# Side-chain replacements in a minibinder against kinesin light chain

The starting design is a 63-residue minibinder that lays two helices against a helical patch of kinesin light chain from Branchiostoma lanceolatum. All structures and outcomes here are computed, and none comes from a binding measurement.

Target sequence, possibly one domain of the protein: MNRSIYGKDTAHPDVAASLNNLGNAWSSLGDHRKAVSYYEQSLQMGRNIYGKDTAHPDVAASLNNLGSAWNGVGDHRKAVSYYEQSLQMGRSIYGENTAHPQIARSLNNLCAARRDIGDWRKAISYYDLKKQMEQMIRTSDE

Starting binder sequence: SLSPETEDLLKELFAKYDAYLAMKDSGDSSDEDSEEELEEEIDEIYDKAKKLEEEEAREAENQ

Modelled complex:
Amino acid sequence: MNRSIYGKDTAHPDVAASLNNLGNAWSSLGDHRKAVSYYEQSLQMGRNIYGKDTAHPDVAASLNNLGSAWNGVGDHRKAVSYYEQSLQMGRSIYGENTAHPQIARSLNNLCAARRDIGDWRKAISYYDLKKQMEQMIRTSDE
Amino acid sequence: SLSPETEDLLKELFAKYDAYLAMKDSGDSSDEDSEEELEEEIDEIYDKAKKLEEEEAREAENQ
């Protein structure tokens, strides 16, 4: 077993995935603060694996999950911050104008979090971006 | 910041959008005409709100 040879601080995608799954489980149980703790560990491990400044889909997913956990805590500003980081990373990976499910998820979450804050101007701007992306998908399917 | 009129339009928009998503998640095909009507209504509110938001933004920049 890799775990028996290496210490608990050894970064590995399987460990990062397990930490993310623990975050998901605690979020489903309604303990959003424990979810935050596990998602933070998963995010840090992903950055250790792929490089602190390197964009990667798993890191973007961890950022989005961490945003959702902070939104569940009720800290909508922290939620927005993490969702924006995830969105920016997704655009770096897939392209600024490329439709992708991970980008759509971040835009939906940003829209909802901005509605919860009462920032309707930014909520509609994220809704606009999602509409534009959906229209691009429809025209690209022809 | 947005005017109260624009904010009210956006609140209405998002309430209808949430209802639309709930219909889509139900999987009940008998609601297809209702989904289309709601989608059209959402688009109408969106266009009105967006136009007003843009007019308000232009006026704020000119002051």

Binder F14, on helix 1, sits at the centre of the interface among target C111, R115, W120, A123, I124 and Y127. Binder L2, E7 and K11 gather around target W120, while L10 meets target I124. Further along, binder Y17 rests on target Y127 and hydrogen-bonds to K130, and binder D18 pairs with target R115.

On helix 2, binder Y46 lies against target I124, Y127 and D128, hydrogen-bonding to the last. Binder D43 and K50 form salt bridges with target K131 and D128, respectively. Throughout, residues numbered above 100 are the target's, and the others are the binder's. Each mutant is made from and compared with the baseline, the best design so far.

## K11Y/D18G/I42L/Y46T

K11Y/D18G/I42L/Y46T ranks far worse than the starting design. It has no reliable placement on the target, so only the old contacts offer clues. Glycine cannot keep the salt bridge from D18 to target R115, and threonine is probably too short to cover the surface under Y46. These effects cannot be separated from the changes at K11 and the peripheral I42.

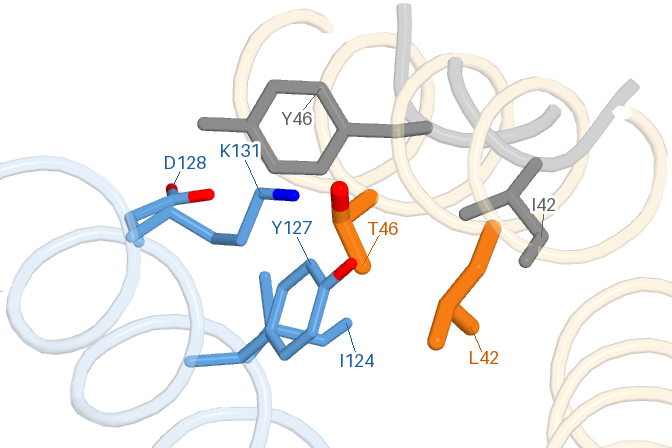
Y46T and I42L beside target I124, Y127, D128 and K131, with old side chains in gray, new ones in orange and target residues in blue. Only one of the repeated predictions is pictured each time, with dashes for its possible hydrogen bonds; a bond that most other predictions lack is treated as absent in the text.

## E53R

E53R is predicted to be beneficial and becomes the baseline. The glutamate on helix 2 only grazes target R121, whereas arginine lies against I124 and forms a salt bridge with D128. Binder K50 loses its own bridge to D128, so the acid changes partners. The gain plausibly comes from a long side chain that supplies both packing and a complementary charge.

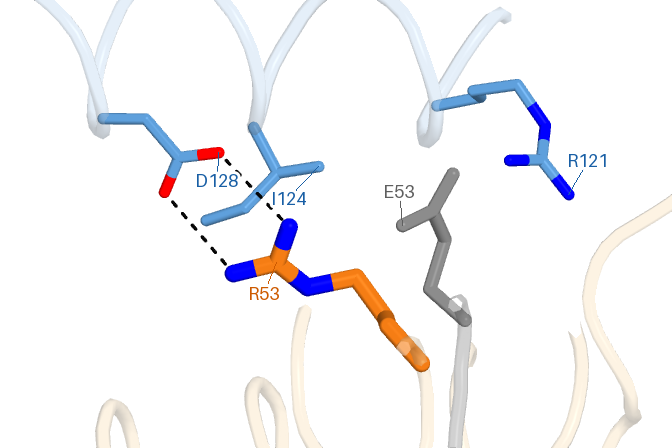
E53R with target R121, I124 and D128.

## L2R/F14H/Y46S/R53M

Predicted binding is sharply reduced for L2R/F14H/Y46S/R53M, and no dependable complex emerges. Both aromatic residues that meet target I124 and Y127 become smaller and more polar. Methionine cannot keep the bridge to D128, and R2 brings positive charge to a position beside target R121. Any of these could contribute.

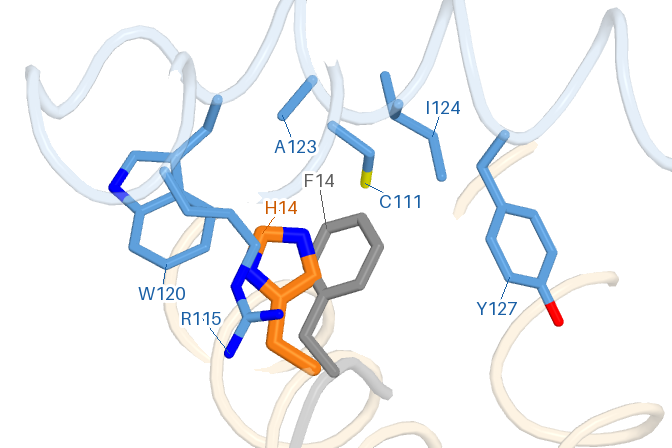
F14H overlaid on the baseline pose, with target C111, R115, W120, A123, I124 and Y127.

## L13E

L13E is far inferior by the score. Leucine on helix 1 only brushes target I124 and Y127, so its direct contacts do not explain why the mutant's placement becomes uncertain. A charge here may be poorly accommodated beside the hydrophobic patch, or may disturb packing between the binder's helices.

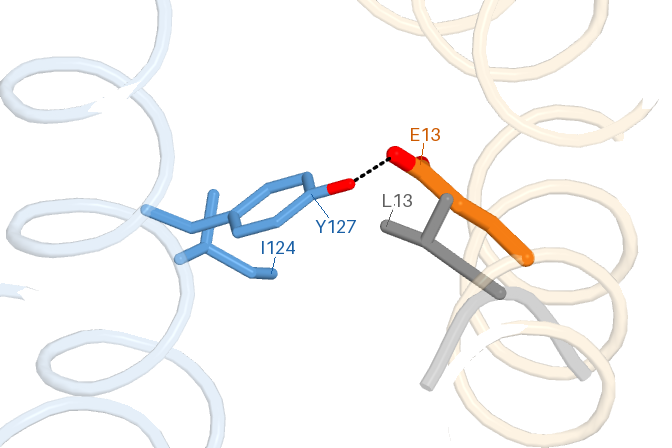
L13E with target I124 and Y127.

## K11M/L13I/D43V/Y46N

The mutant K11M/L13I/D43V/Y46N is predicted to be very harmful, and its binding geometry is unresolved. Valine removes the charge that pairs D43 with target K131. Asparagine can hydrogen-bond, but lacks the ring that Y46 spreads across I124, Y127, D128 and K131 in the baseline. Both are plausible costs, though the helix 1 replacements may also matter.

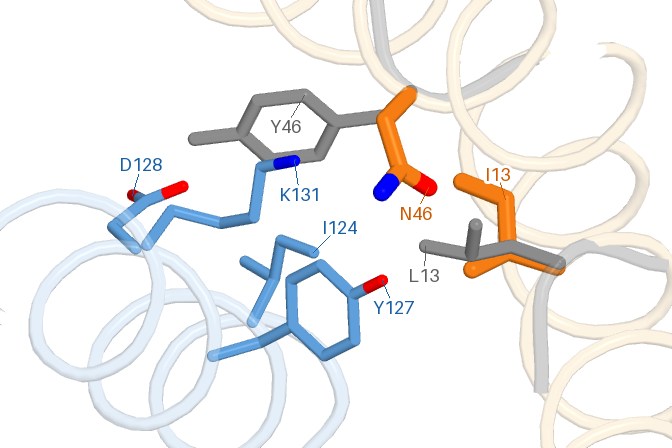
Y46N and L13I overlaid on the baseline pose, near target I124, Y127, D128 and K131.

## K11R/F14L/D18N/D43S

With K11R/F14L/D18N/D43S, the design ranks far worse and has no convincing bound arrangement. K11R preserves charge, but neutral residues at 18 and 43 cannot form the salt bridges to target R115 and K131. Leucine may also fill the central site less completely than the flat ring of F14.

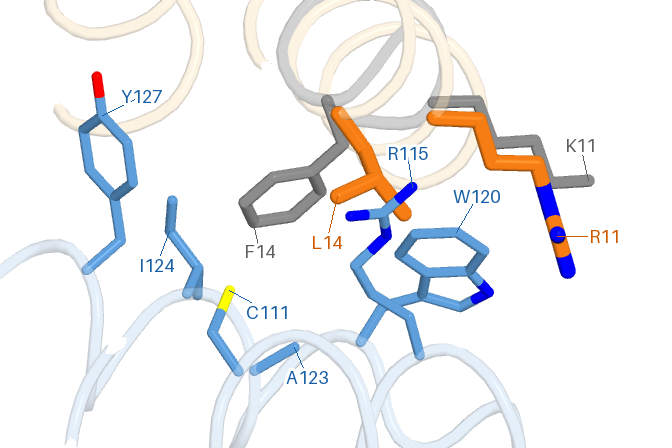
F14L and K11R overlaid on the baseline pose, with target residues including R115, W120 and Y127.

## Y46K

Y46K alone is predicted to be strongly deleterious. Lysine could in principle pair with target D128, yet the mutant cannot be placed with confidence. Tyrosine offers that acid a hydrogen bond while also covering I124 and Y127, which suggests that a suitable charge is no substitute for its broad packing surface.

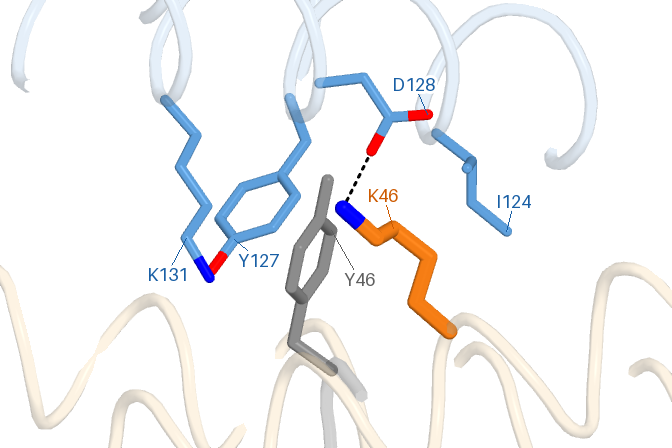
Y46K with target I124, Y127, D128 and K131.

## L13A/F14S/Y46I/R53M

L13A/F14S/Y46I/R53M ranks far worse, and the binder shifts on the target. S14 hydrogen-bonds to R115 and touches W120 but gives up the rest of the phenylalanine's site. I46 retains only Y127, M53 meets R121 and I124 without bridging to D128, and A13 makes no consistent contact.

In the shifted pose, binder E39 pairs with target K131, and I42 and D43 engage Y127. Meanwhile, E7 and K11 leave W120, and L2 leaves R121. The new contacts apparently cannot make up for the thinner central packing.

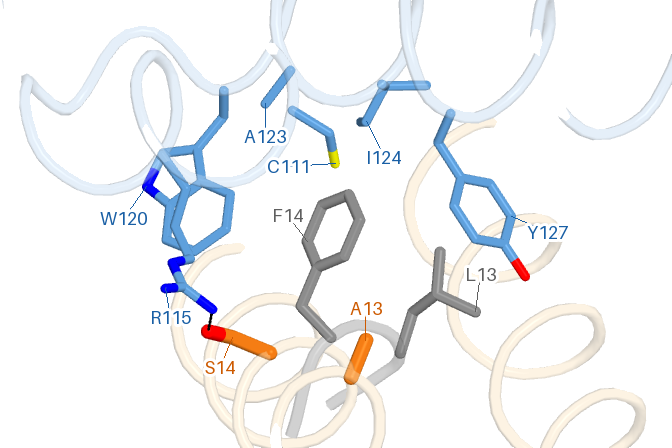
F14S and L13A with target C111, R115, W120, A123, I124 and Y127.

## S1D/L2F/L10E/F14I

S1D/L2F/L10E/F14I greatly reduces predicted binding and leaves the pose undetermined. In the baseline, L10 lies against target W120 and I124, a nonpolar setting that probably suits glutamate poorly. F14I also removes the central ring. The effects of the loop replacements, at the noncontacting S1 and at L2, cannot be read from this combination.

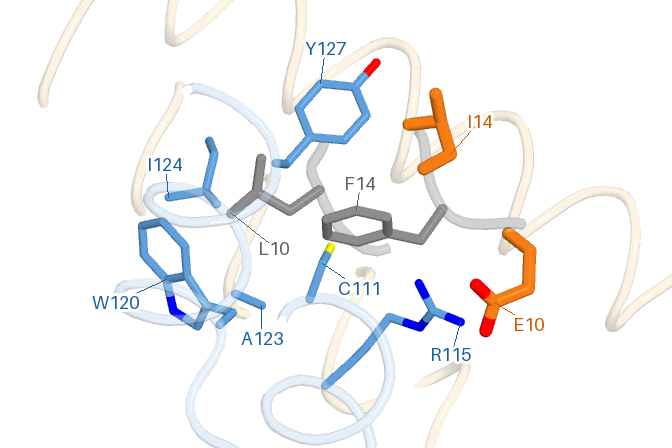
F14I and L10E with target C111, R115, W120, A123, I124 and Y127.

## Y17W

Y17W is predicted to be neutral and is not carried forward. In the current baseline, Y17 hydrogen-bonds to target N108 and rests on Y127. Tryptophan loses that bond but lies against N108, C111 and Y127, so wider packing may roughly offset the polar loss.

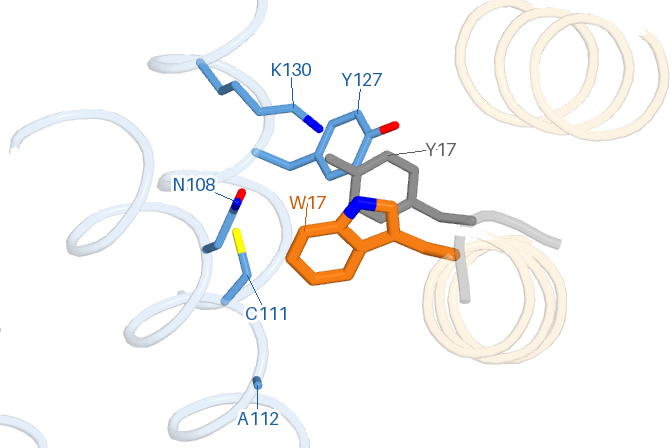
Y17W with target N108, C111, A112, Y127 and K130.

## L2M/L10P/F14W/Y46A

By the score, L2M/L10P/F14W/Y46A is far inferior, and it yields no trustworthy pose. Proline may disrupt helix 1 where it meets target W120 and I124, tryptophan may crowd the F14 site, and alanine removes the ring and hydroxyl of Y46. Neither these replacements nor the milder L2M can be blamed individually.

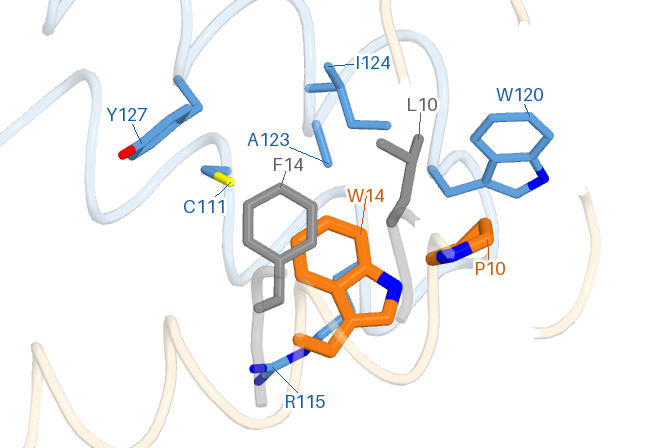
F14W and L10P with target C111, R115, W120, A123, I124 and Y127.

## L2R

On its own, L2R is predicted to be very harmful. The loop leucine lies against target W120 and R121, whereas arginine only skims R121. Binder E7 and L10 also lose W120, and R53 ends up near the like charge of R121. New contacts from L13 to Y127 and from Y17 to K130 do not compensate. A hydrophobic residue at position 2 therefore seems to help seat this end of the binder.

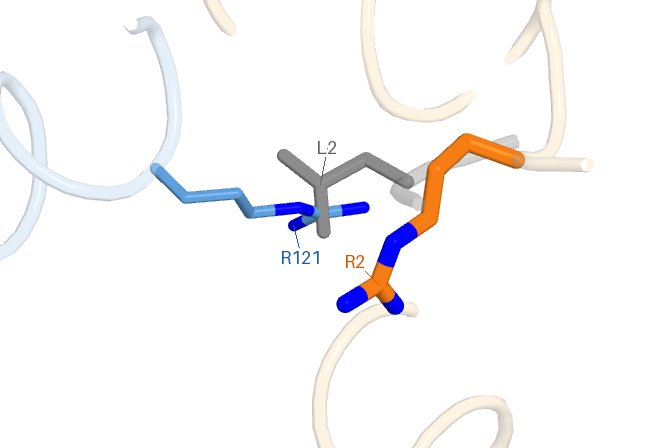
L2R beside target R121, with the baseline binder overlaid on the mutant's pose.

## Y17V

Predicted binding is essentially unchanged by Y17V, so the baseline keeps tyrosine. Valine still touches target Y127 but has no hydrogen bond to N108. Together with Y17W, this suggests that position 17 needs neither a large ring nor that bond.

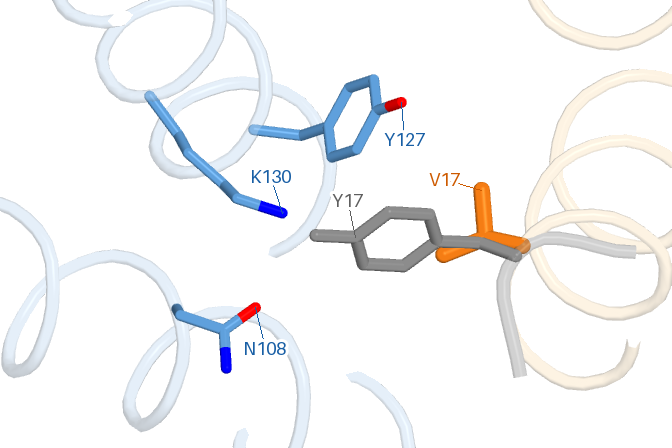
Y17V with target N108, Y127 and K130.

## L2V/E7G/L10E/D18S

L2V/E7G/L10E/D18S ranks far worse, with no well-defined complex. The first three replacements all alter residues touching target W120: valine shortens the loop contact, glycine removes a side chain and may loosen the helix, and glutamate adds charge at a nonpolar site. Serine also gives up the salt bridge to R115, so the cause may be shared.

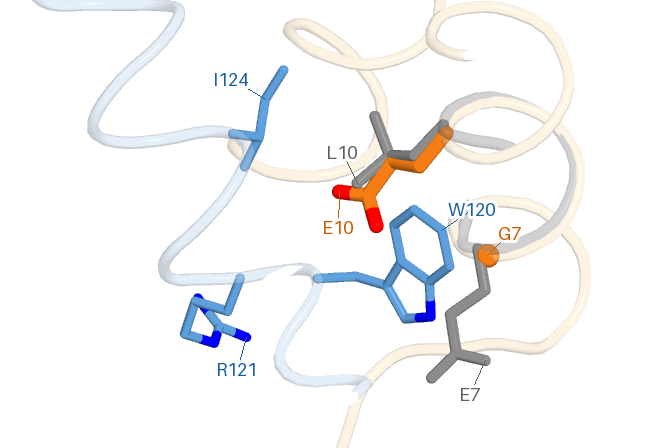
L10E and E7G overlaid on the baseline pose, near target W120, R121 and I124.

## F14I

The single replacement F14I is predicted to be strongly deleterious, and the binder's position becomes uncertain. Hydrophobicity alone appears insufficient here. Shorter, branched isoleucine probably cannot reproduce the fit of the phenyl ring among target C111, R115, W120, A123, I124 and Y127.

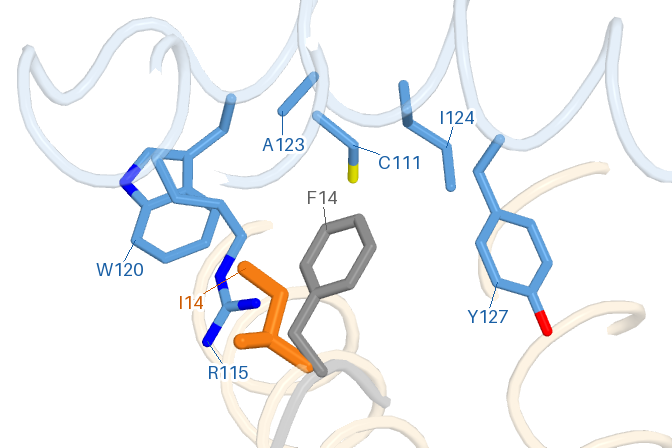
F14I overlaid on the baseline pose, with target C111, R115, W120, A123, I124 and Y127.

## E7A/K11F/D43E/R53K

E7A/K11F/D43E/R53K is far inferior by the score and gives no reliable pose. The helix 2 replacements preserve charge but change the reach or shape of the partners for target K131 and D128. Those on helix 1 reshape the surface against W120. The old contacts do not reveal which change is costly.

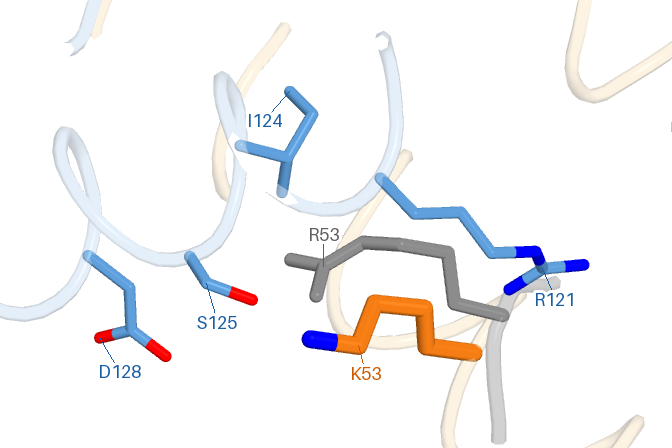
R53K with target R121, I124, S125 and D128.

## L2F/E7I/Y17N/A19I

L2F/E7I/Y17N/A19I ranks better and becomes the baseline. F2 keeps target W120 and R121 and also reaches I124, while I7 offers W120 a nonpolar side chain in place of an acid. N17 preserves the hydrogen bond to N108 and the contact with Y127. Position 19 has no steady target contact before or after.

Elsewhere, binder L13 now settles against Y127, and L21 against N108. Fuller hydrophobic coverage around W120 and I124 is a reasonable explanation for the gain, but no mutant isolates any of these four replacements.

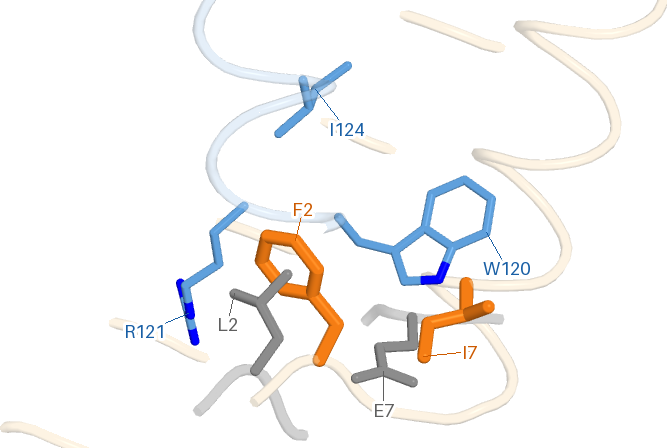
L2F and E7I with target W120, R121 and I124.

## The final design: L2F/E7I/Y17N/A19I/E53R

The best design overall carries L2F/E7I/Y17N/A19I/E53R. It ranks far better than the start, and its interface is predicted with confidence.

Final binder sequence: SFSPETIDLLKELFAKNDIYLAMKDSGDSSDEDSEEELEEEIDEIYDKAKKLREEEAREAENQ

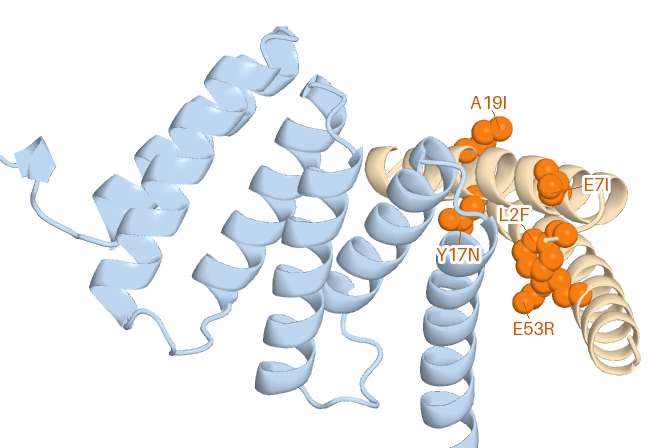
The final complex, with the target in pale blue, the binder in pale orange and side chains that differ from the start as orange spheres.

## What this target wants from a binder

The predictions favor hydrophobic coverage of target W120, I124 and Y127, built around phenylalanine at binder position 14 and tyrosine at 46. Every mutant that replaces either ranks far worse, including F14I and Y46K alone. Around them, the favored design has phenylalanine at 2, isoleucine at 7 and leucines at 10 and 13.

At the edges, the predictions favor arginine at 53, which both covers target I124 and pairs with D128. Binder D18 and D43 complement target R115 and K131, and K11 lies against W120, although none of these is tested alone. Position 17 appears permissive, accepting aromatic, branched or small polar side chains that keep contact with Y127.

The changes to avoid, according to the predictions, are arginine at 2, glutamate at 13 and, on the weaker evidence of combined replacements, glutamate or proline at 10. Above all, they argue against trading away the fitted rings of F14 and Y46.